Mutating a minibinder against an Azospirillum DUF3168 protein

The target is a DUF3168 domain-containing protein from Azospirillum.

Target sequence: MSTAADTLQAALYARLTAALAPVPVFDGAPAGQSYPYATIGDVSASAGPLVDVETEEHLVTVHVWSDQGGYTETNTLLASIKTALHDRPLTVAGFEPVRPVYRSSTAFTQPDGVIRHGVIQFRALIVRP

Starting binder sequence: GRDYRAELDRITSKDDFIDLVIDMQEELGDAGRRLAAVFAPPPDKNAPAADPSFGLIPPEYLRGMELDAEQVEFFKNLVRDEMEQFEDELYQ

A model of the two together, with the target as the first chain:
Amino acid sequence: MSTAADTLQAALYARLTAALAPVPVFDGAPAGQSYPYATIGDVSASAGPLVDVETEEHLVTVHVWSDQGGYTETNTLLASIKTALHDRPLTVAGFEPVRPVYRSSTAFTQPDGVIRHGVIQFRALIVRP
Amino acid sequence: GRDYRAELDRITSKDDFIDLVIDMQEELGDAGRRLAAVFAPPPDKNAPAADPSFGLIPPEYLRGMELDAEQVEFFKNLVRDEMEQFEDELYQ
């Protein structure tokens, strides 16, 4: 049986790939990947609230990358990710549906002055069967 | 040992925050590199075939980021959240 983190990552990948098409989504981008694209960062787990030891809180971070001048493409991608995930149920095999909750996002320009990097974060609570 | 969580909580400037990130990736091994990884540049097609997630992010790259005060707080919170995932390892 896949771990909760692995199963959540697979669900995030499927949802974001559909939502961002034709912009590709990776969990590790190939060197030289053309912009724009998104990556799903590591999905980290911690114990959920102490009242219920059968829960896990997962921190989900998604990145976007763009070489378009200004922040329009980057912010559009961040907004699309937020719409695709925030408070919308994901089917996570072996668990109750998971509803990621948006926490925050920002975008900045890399030191080369060209590449824009967006970061968006969600919390997800998984209840183990 | 050094109390990175306490230092993080006191930081209010971009320069101090970035210096702490540089120190963590140099001093905390894989845990420090994972904490810094949010800032990693995309894989460099001109570099040798190395996985950037295993290497140190150059200090000059980190210092070259232009972050305003709200972004500094955003990234402080992100790092703090990641620290909670493996806090026992950070302070052993």
């Amino acid at each position: 049986m896949s771990t909760a983190a692995d199963t959540l990552q697979a669900a995030l990948y499927a949802r974001l790939t559909a939502a961002l098409a034709p912009v590709p989504v990776f969990d590790g981008a190939p060197a030289g990947q053309s912009y724009p694209y998104a990556t799903i960062g590591d999905v980290s787990a911690s114990a959920g609230p102490l009242v219920d030891v059968e829960t896990e809180e997962h921190l989900v971070t998604v990145h976007v990358w763009s070489d378009q001048g200004g922040y329009t493409e980057t912010n559009t991608l961040l907004a699309s990710i937020k719409t695709a995930l925030h408070d919308r149920p994901l089917t996570v095999a072996g668990f109750e549906p998971v509803r990621p909750v948006y926490r925050s996002s920002t975008a900045f320009t890399q030191p080369d002055g060209v590449i824009r990097h967006g970061v968006i974060q969600f919390r997800a609570l998984i209840v183990r069967p | 040992g050094r109390d990175y969580r306490a230092e993080l909580d006191r930081i209010t400037s971009k320069d101090d925050f970035i210096d702490l990130v540089i120190d963590m990736q140099e001093e905390l091994g894989d845990a420090g590199r994972r904490l810094a990884a949010v800032f990693a540049p995309p894989p460099d097609k001109n570099a040798p075939a190395a996985d950037p997630s295993f290497g140190l992010i150059p200090p000059e790259y980190l210092r070259g980021m232009e972050l305003d005060a709200e972004q500094v707080e955003f990234f402080k919170n992100l790092v703090r959240d990641e620290m909670e995932q493996f806090e026992d390892e950070l302070y052993q």

All structures and binding outcomes here are computed predictions, not laboratory measurements.

1. Problem: Is Phe74Tyr positive, negative or null for predicted affinity? Solution: Negative, most likely. In binder helix 5, Phe74 packs against target Ser104, Ser105, Thr106 and Val119. Tyrosine adds a hydrogen bond to Ser104 but loses Val119, and binder Lys45 leaves target Gly32. The hydroxyl may add more bulk than this spot accommodates.

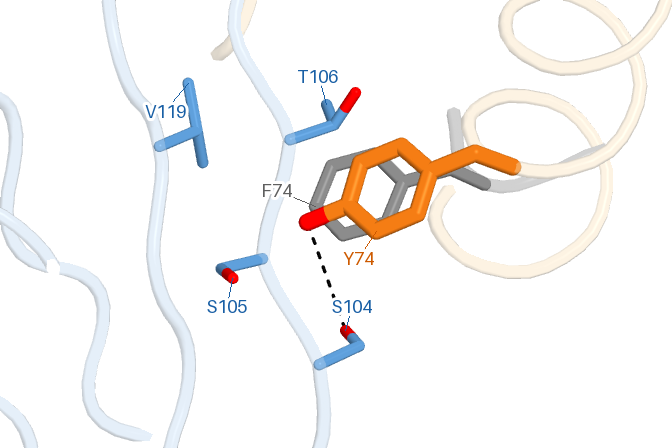
Phe74Tyr beside target Ser104, Ser105, Thr106 and Val119, with the old side chain gray, the new orange and target residues blue. Throughout, dashed lines are the polar contacts of just the one model drawn; the text follows the consensus of the predictions, so the two can differ.

2. Problem: Is Phe75Met a predicted upgrade? Solution: No, a downgrade. Phe75, also in helix 5, rests on target Thr106, Phe108 and Val119. The methionine variant cannot be placed reliably, so any blame on its flexible side chain is a guess.

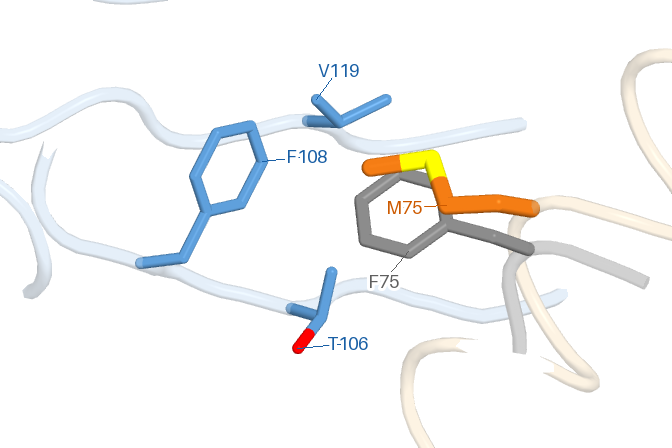
Phe75Met with target Thr106, Phe108 and Val119.

3. Problem: Does Gln85Ile affect modelled binding? Solution: It doesn't appear to. Late in helix 5, glutamine touches target Ser44 and hydrogen-bonds to the Ser46 backbone. Isoleucine trades that bond for packing across Ser44, Ala45 and Leu59, apparently an even exchange.

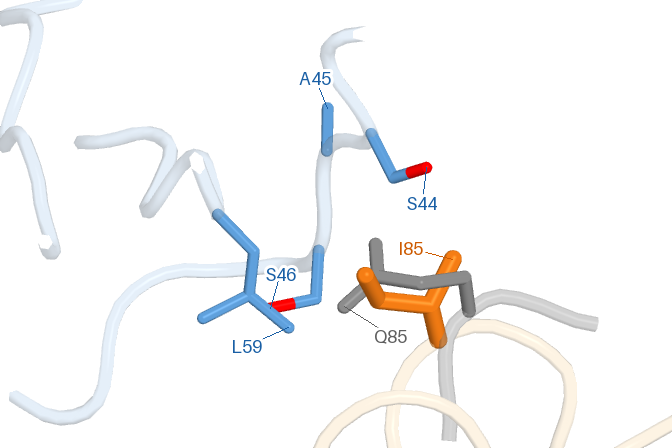
Gln85Ile with target Ser44, Ala45, Ser46 and Leu59.

4. Problem: Would Ala40Phe + Tyr61His make a stronger or weaker candidate? Solution: Weaker, the prediction suggests. Loop residue 40 goes from grazing target Trp65 to packing on Gln110 and Pro111. In helix 4, histidine loses Tyr61's hydrogen bond to Gln110 and most of its Pro111 contact. Neighboring binder contacts also rearrange, and neither mutation can be singled out.

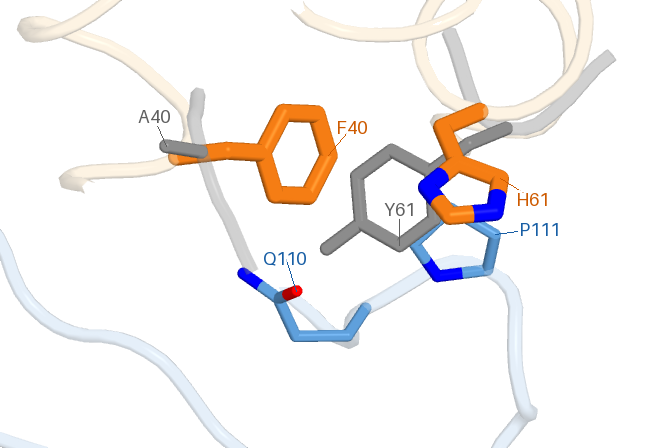
Ala40Phe + Tyr61His with target Gln110 and Pro111.

5. Problem: What happens to predicted binding with Leu78Tyr + Glu82Lys? Solution: It gets much weaker. In helix 5, Leu78 packs against target Gln121, while Glu82 hydrogen-bonds to Ser44 and touches Leu59. No dependable pose emerges for the variant; added bulk, reversed charge or both could be responsible.

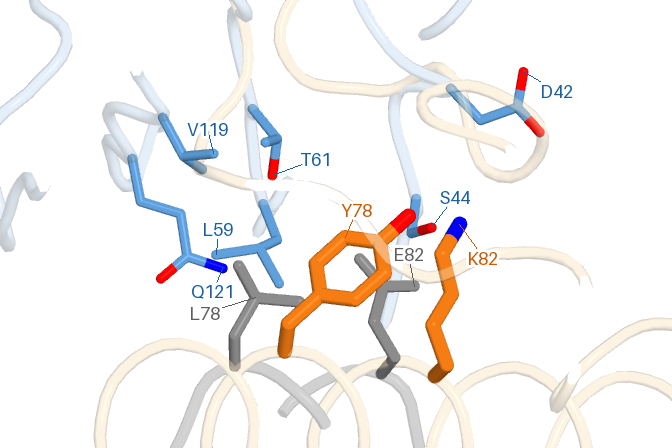
Leu78Tyr + Glu82Lys laid onto the earlier pose, with target Asp42, Ser44, Leu59, Thr61, Val119 and Gln121.

6. Problem: Would Met65Leu + Gln85Asp bind any differently from the best design so far? Solution: Essentially no differently, as modelled. Leucine keeps loop residue 65 against target Phe108 and Pro111, one hydrophobic side chain replacing another. The shorter Asp85 loses glutamine's backbone hydrogen bond and only brushes target Ser46 and Leu59.

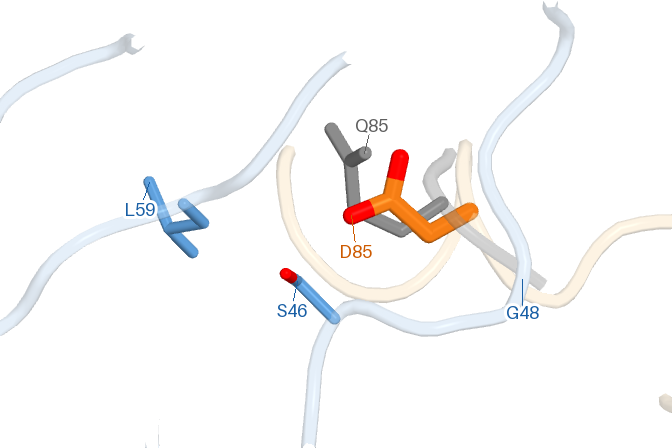
Gln85Asp with target Ser46, Gly48 and Leu59, the old binder laid onto the new pose.

7. Problem: How does Lys45Leu rate for predicted affinity? Solution: Null, most likely. This loop residue moves from target Gly32 to Ala31, while binder Val38 and Pro43 lose their packing. These contacts appear to matter little.

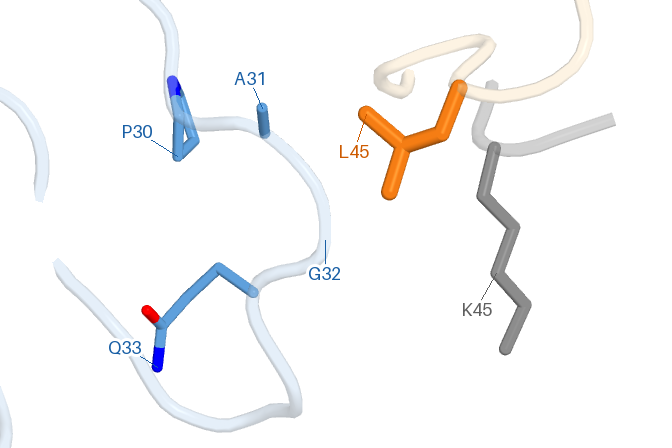
Lys45Leu with target Pro30, Ala31, Gly32 and Gln33.

8. Problem: Is Ala40Lys + Glu82Asp an expected upgrade? Solution: No, more of a sidegrade. Like alanine, Lys40 hardly reaches the target. Asp82 keeps the negative charge but loses the hydrogen bond to target Ser44, suggesting that bond is dispensable.

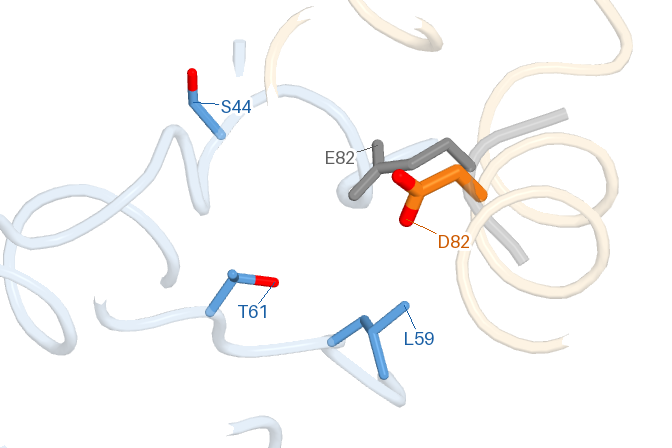
Glu82Asp with target Ser44, Leu59 and Thr61.

9. Problem: Does Gln71His change computed binding? Solution: Apparently not. In helix 5, Gln71 hydrogen-bonds to target Thr106 and the Ala107 backbone. Histidine, also polar, keeps the backbone bond and packs against Thr106 and Phe108, which may offset losing the other.

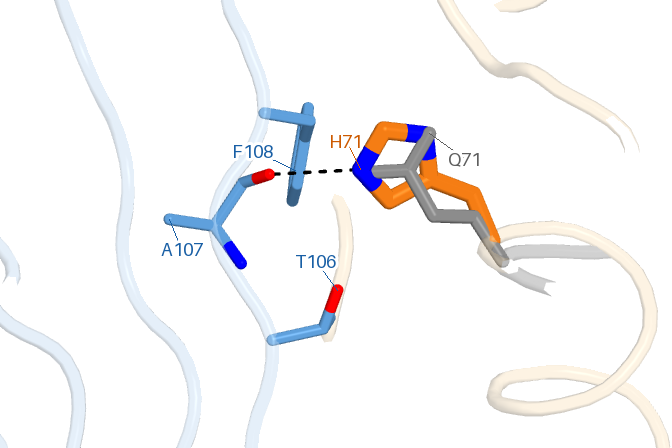
Gln71His with target Thr106, Ala107 and Phe108.

10. Problem: Would Leu78Glu + Glu82Ala be a stronger or weaker candidate? Solution: Weaker, by prediction. The pair puts a charge where leucine meets target Gln121 and removes the side chain reaching Ser44 and Leu59. Burying a charge may be costly, but the pose is too uncertain to tell.

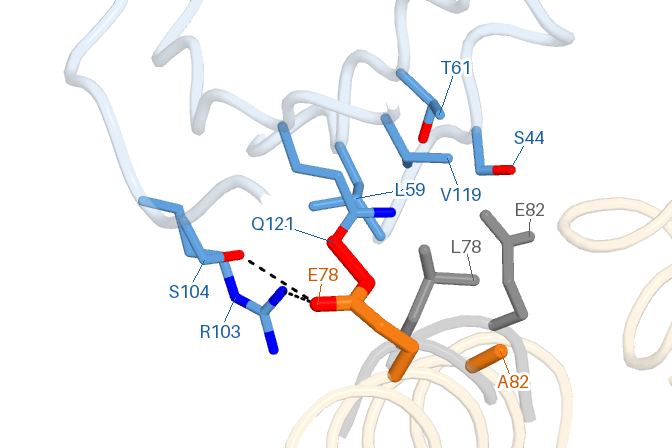
Leu78Glu + Glu82Ala with target Ser44, Leu59, Thr61, Arg103, Ser104, Val119 and Gln121.

11. Problem: What happens to modelled binding with Asp51Pro + Phe75Thr? Solution: It improves, and both mutations carry forward. Loop residue 51 has no lasting target contact either way. Thr75 gives up target Phe108 and Val119 but hydrogen-bonds to Thr106. Binder Phe39 now packs on Phe108, and binder Glu66 pairs backbones with target Thr109. The smaller threonine may let the binder settle differently, or proline may stiffen its loop; their contributions cannot be separated.

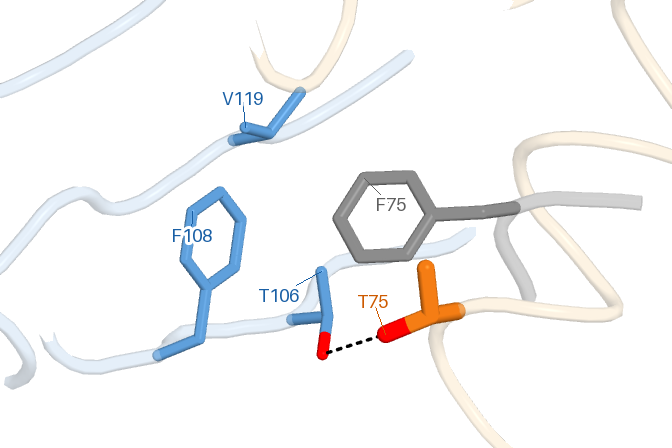
Phe75Thr with target Thr106, Phe108 and Val119.

12. Problem: Would Gln71Phe bind differently from the best design so far? Solution: Yes, far more weakly in the prediction, with no trustworthy pose. Phenylalanine's side chain cannot make the hydrogen bond to the target Ala107 backbone that glutamine and histidine both supply, a plausible cause.

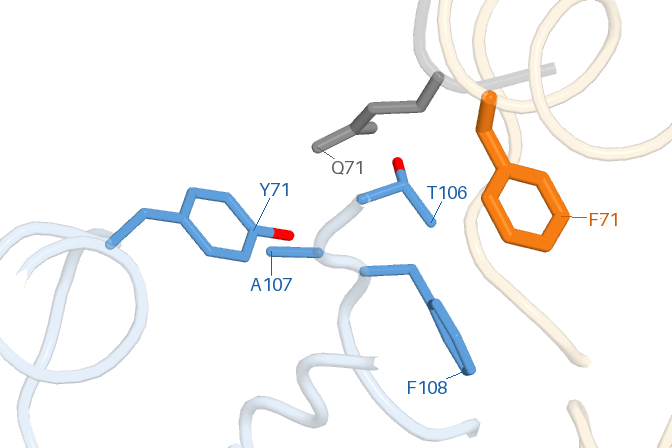
Gln71Phe with target Tyr71, Thr106, Ala107 and Phe108.

13. Problem: Is Met65Ile positive, negative or null for computed affinity? Solution: Positive, most likely, so it is kept. Both residues pack against target Phe108 and Pro111, leaving the gain unexplained by contacts. A less flexible hydrophobic side chain may help.

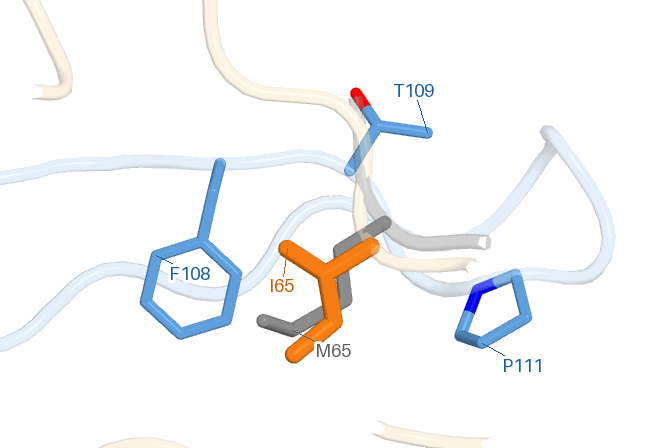
Met65Ile with target Phe108, Thr109 and Pro111.

14. Problem: Is Phe74Leu a predicted upgrade? Solution: Yes, and it joins the best design so far. By now Phe74 packs only against target Thr106, as does leucine. Given the earlier tyrosine result, a smaller nonpolar residue seems to fit better, although contacts do not show why.

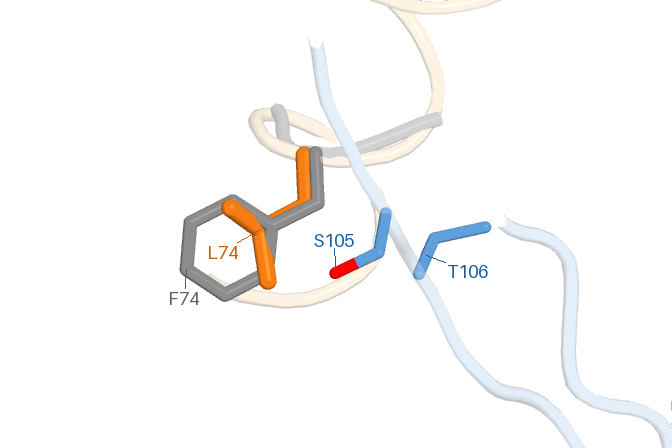
Phe74Leu with target Ser105 and Thr106.

15. Problem: Does Pro43Ile affect predicted binding? Solution: It doesn't appear to. The loop proline lies against target Ala29 and Pro30, whereas isoleucine just grazes Ala29. Binder Gln85 gains a hydrogen bond to the target Ser44 backbone, perhaps compensating.

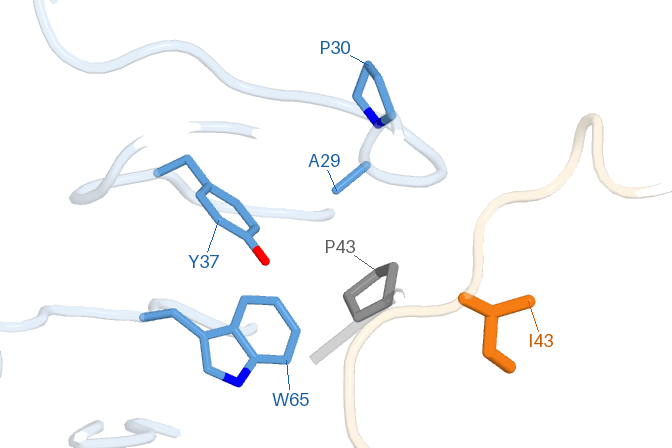
Pro43Ile with target Ala29, Pro30, Tyr37 and Trp65.

16. Problem: Would Glu66Tyr give a stronger or weaker candidate? Solution: Neither; predicted binding seems equivalent. This loop position keeps its packing and backbone hydrogen bond with target Thr109. The ring also reaches Gln110, Pro111 and Gly113 without evident benefit, so the backbone probably matters more.

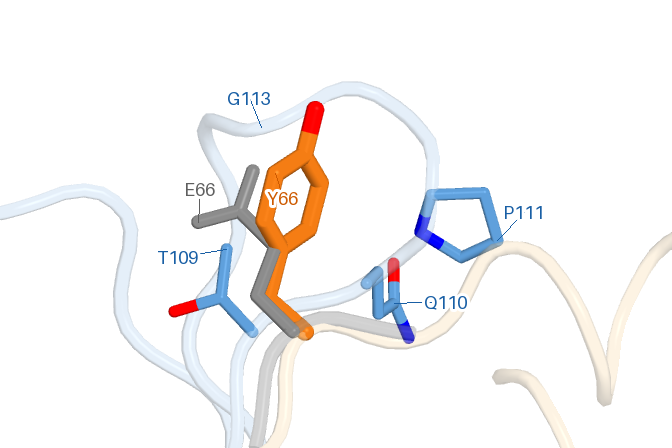
Glu66Tyr with target Thr109, Gln110, Pro111 and Gly113.

17. Problem: What happens to expected binding with Tyr61Leu + Leu78Phe? Solution: It gets much weaker. Leu61 keeps target Pro111 but cannot hydrogen-bond to Gln110. Phe78 retains leucine's contacts with target Ser104, Ser105, Thr106, Val119 and Gln121 and adds Ile120, yet binder Gln71 and Asp81 each lose a hydrogen bond. Crowding at 78, the missing Tyr61 hydroxyl or both may be responsible.

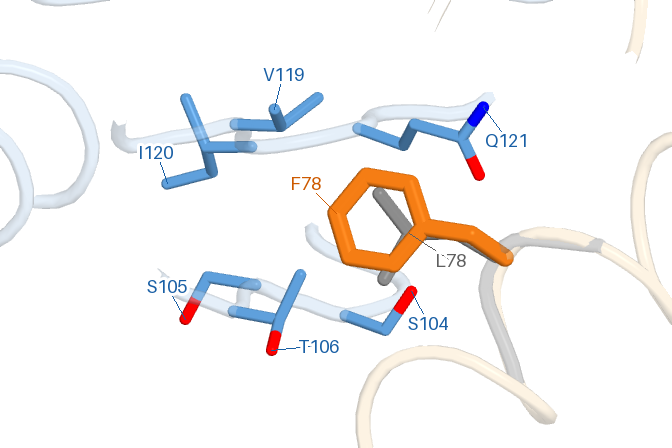
Leu78Phe with target Ser104, Ser105, Thr106, Val119, Ile120 and Gln121.

18. Problem: Would Ile65Leu + Gln85Ala bind differently from the best design so far? Solution: Essentially no differently, as computed. Leu65 keeps target Phe108 but loses Pro111, and Ala85 gives up hydrogen bonds to target Ser44 and Arg123. Position 85 again looks tolerant.

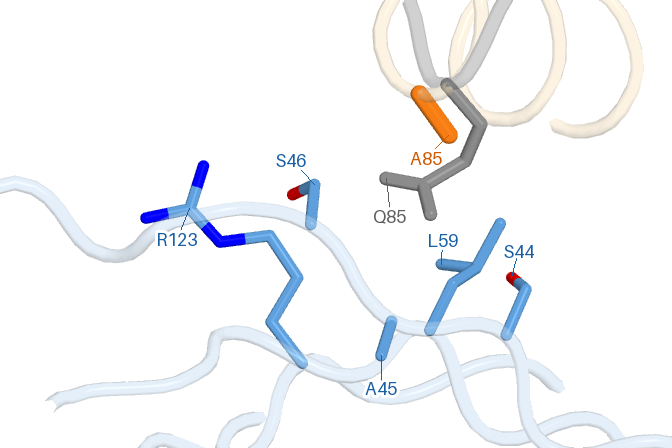
Gln85Ala with target Ser44, Ala45, Ser46, Leu59 and Arg123.

The best design overall carries Asp51Pro + Met65Ile + Phe74Leu + Phe75Thr and is predicted to bind far better than the start, with a confidently modelled interface.

Final binder sequence: GRDYRAELDRITSKDDFIDLVIDMQEELGDAGRRLAAVFAPPPDKNAPAAPPSFGLIPPEYLRGIELDAEQVELTKNLVRDEMEQFEDELYQ

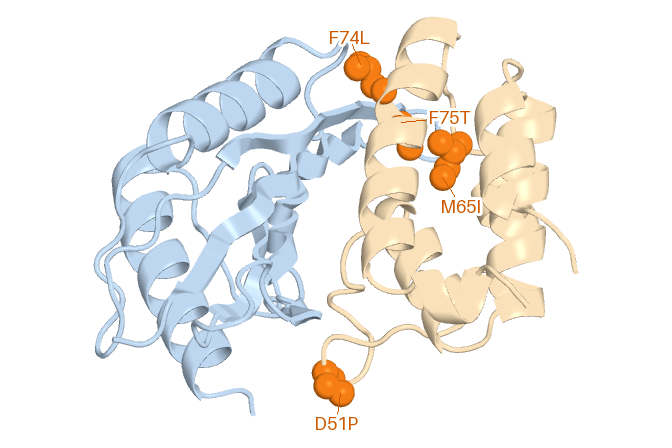
The final complex, with the target pale blue, the binder pale orange and side chains that differ from the start as orange spheres.

What the predictions favor against this target is a helix bearing modest-sized side chains along the target strand from Arg103 to Phe108. They favor a hydrogen-bonding residue at binder position 71, facing the Ala107 backbone, and leucine at 74 against Thr106. Threonine at 75 also meets Thr106, though its gain came together with Pro51. Binder Leu78 covers target Ser104 to Thr106, Val119 and Gln121, while binder Asp81 and Glu84 form salt bridges with target Arg103, and Glu84 also with Arg123.

Around target Phe108 and Pro111, the predictions favor a branched hydrophobic residue at binder position 65, supported by binder Phe39, Leu67 and Tyr61, with the backbone of binder residue 66 bonded to target Thr109. Binder positions 43, 45 and 85, and the side chain at 66, tolerate the changes tried.

The predictions disfavor phenylalanine at binder position 71, tyrosine at 74 and methionine at 75. Replacing binder Tyr61 or Leu78 also looks risky, although each was changed only alongside another mutation.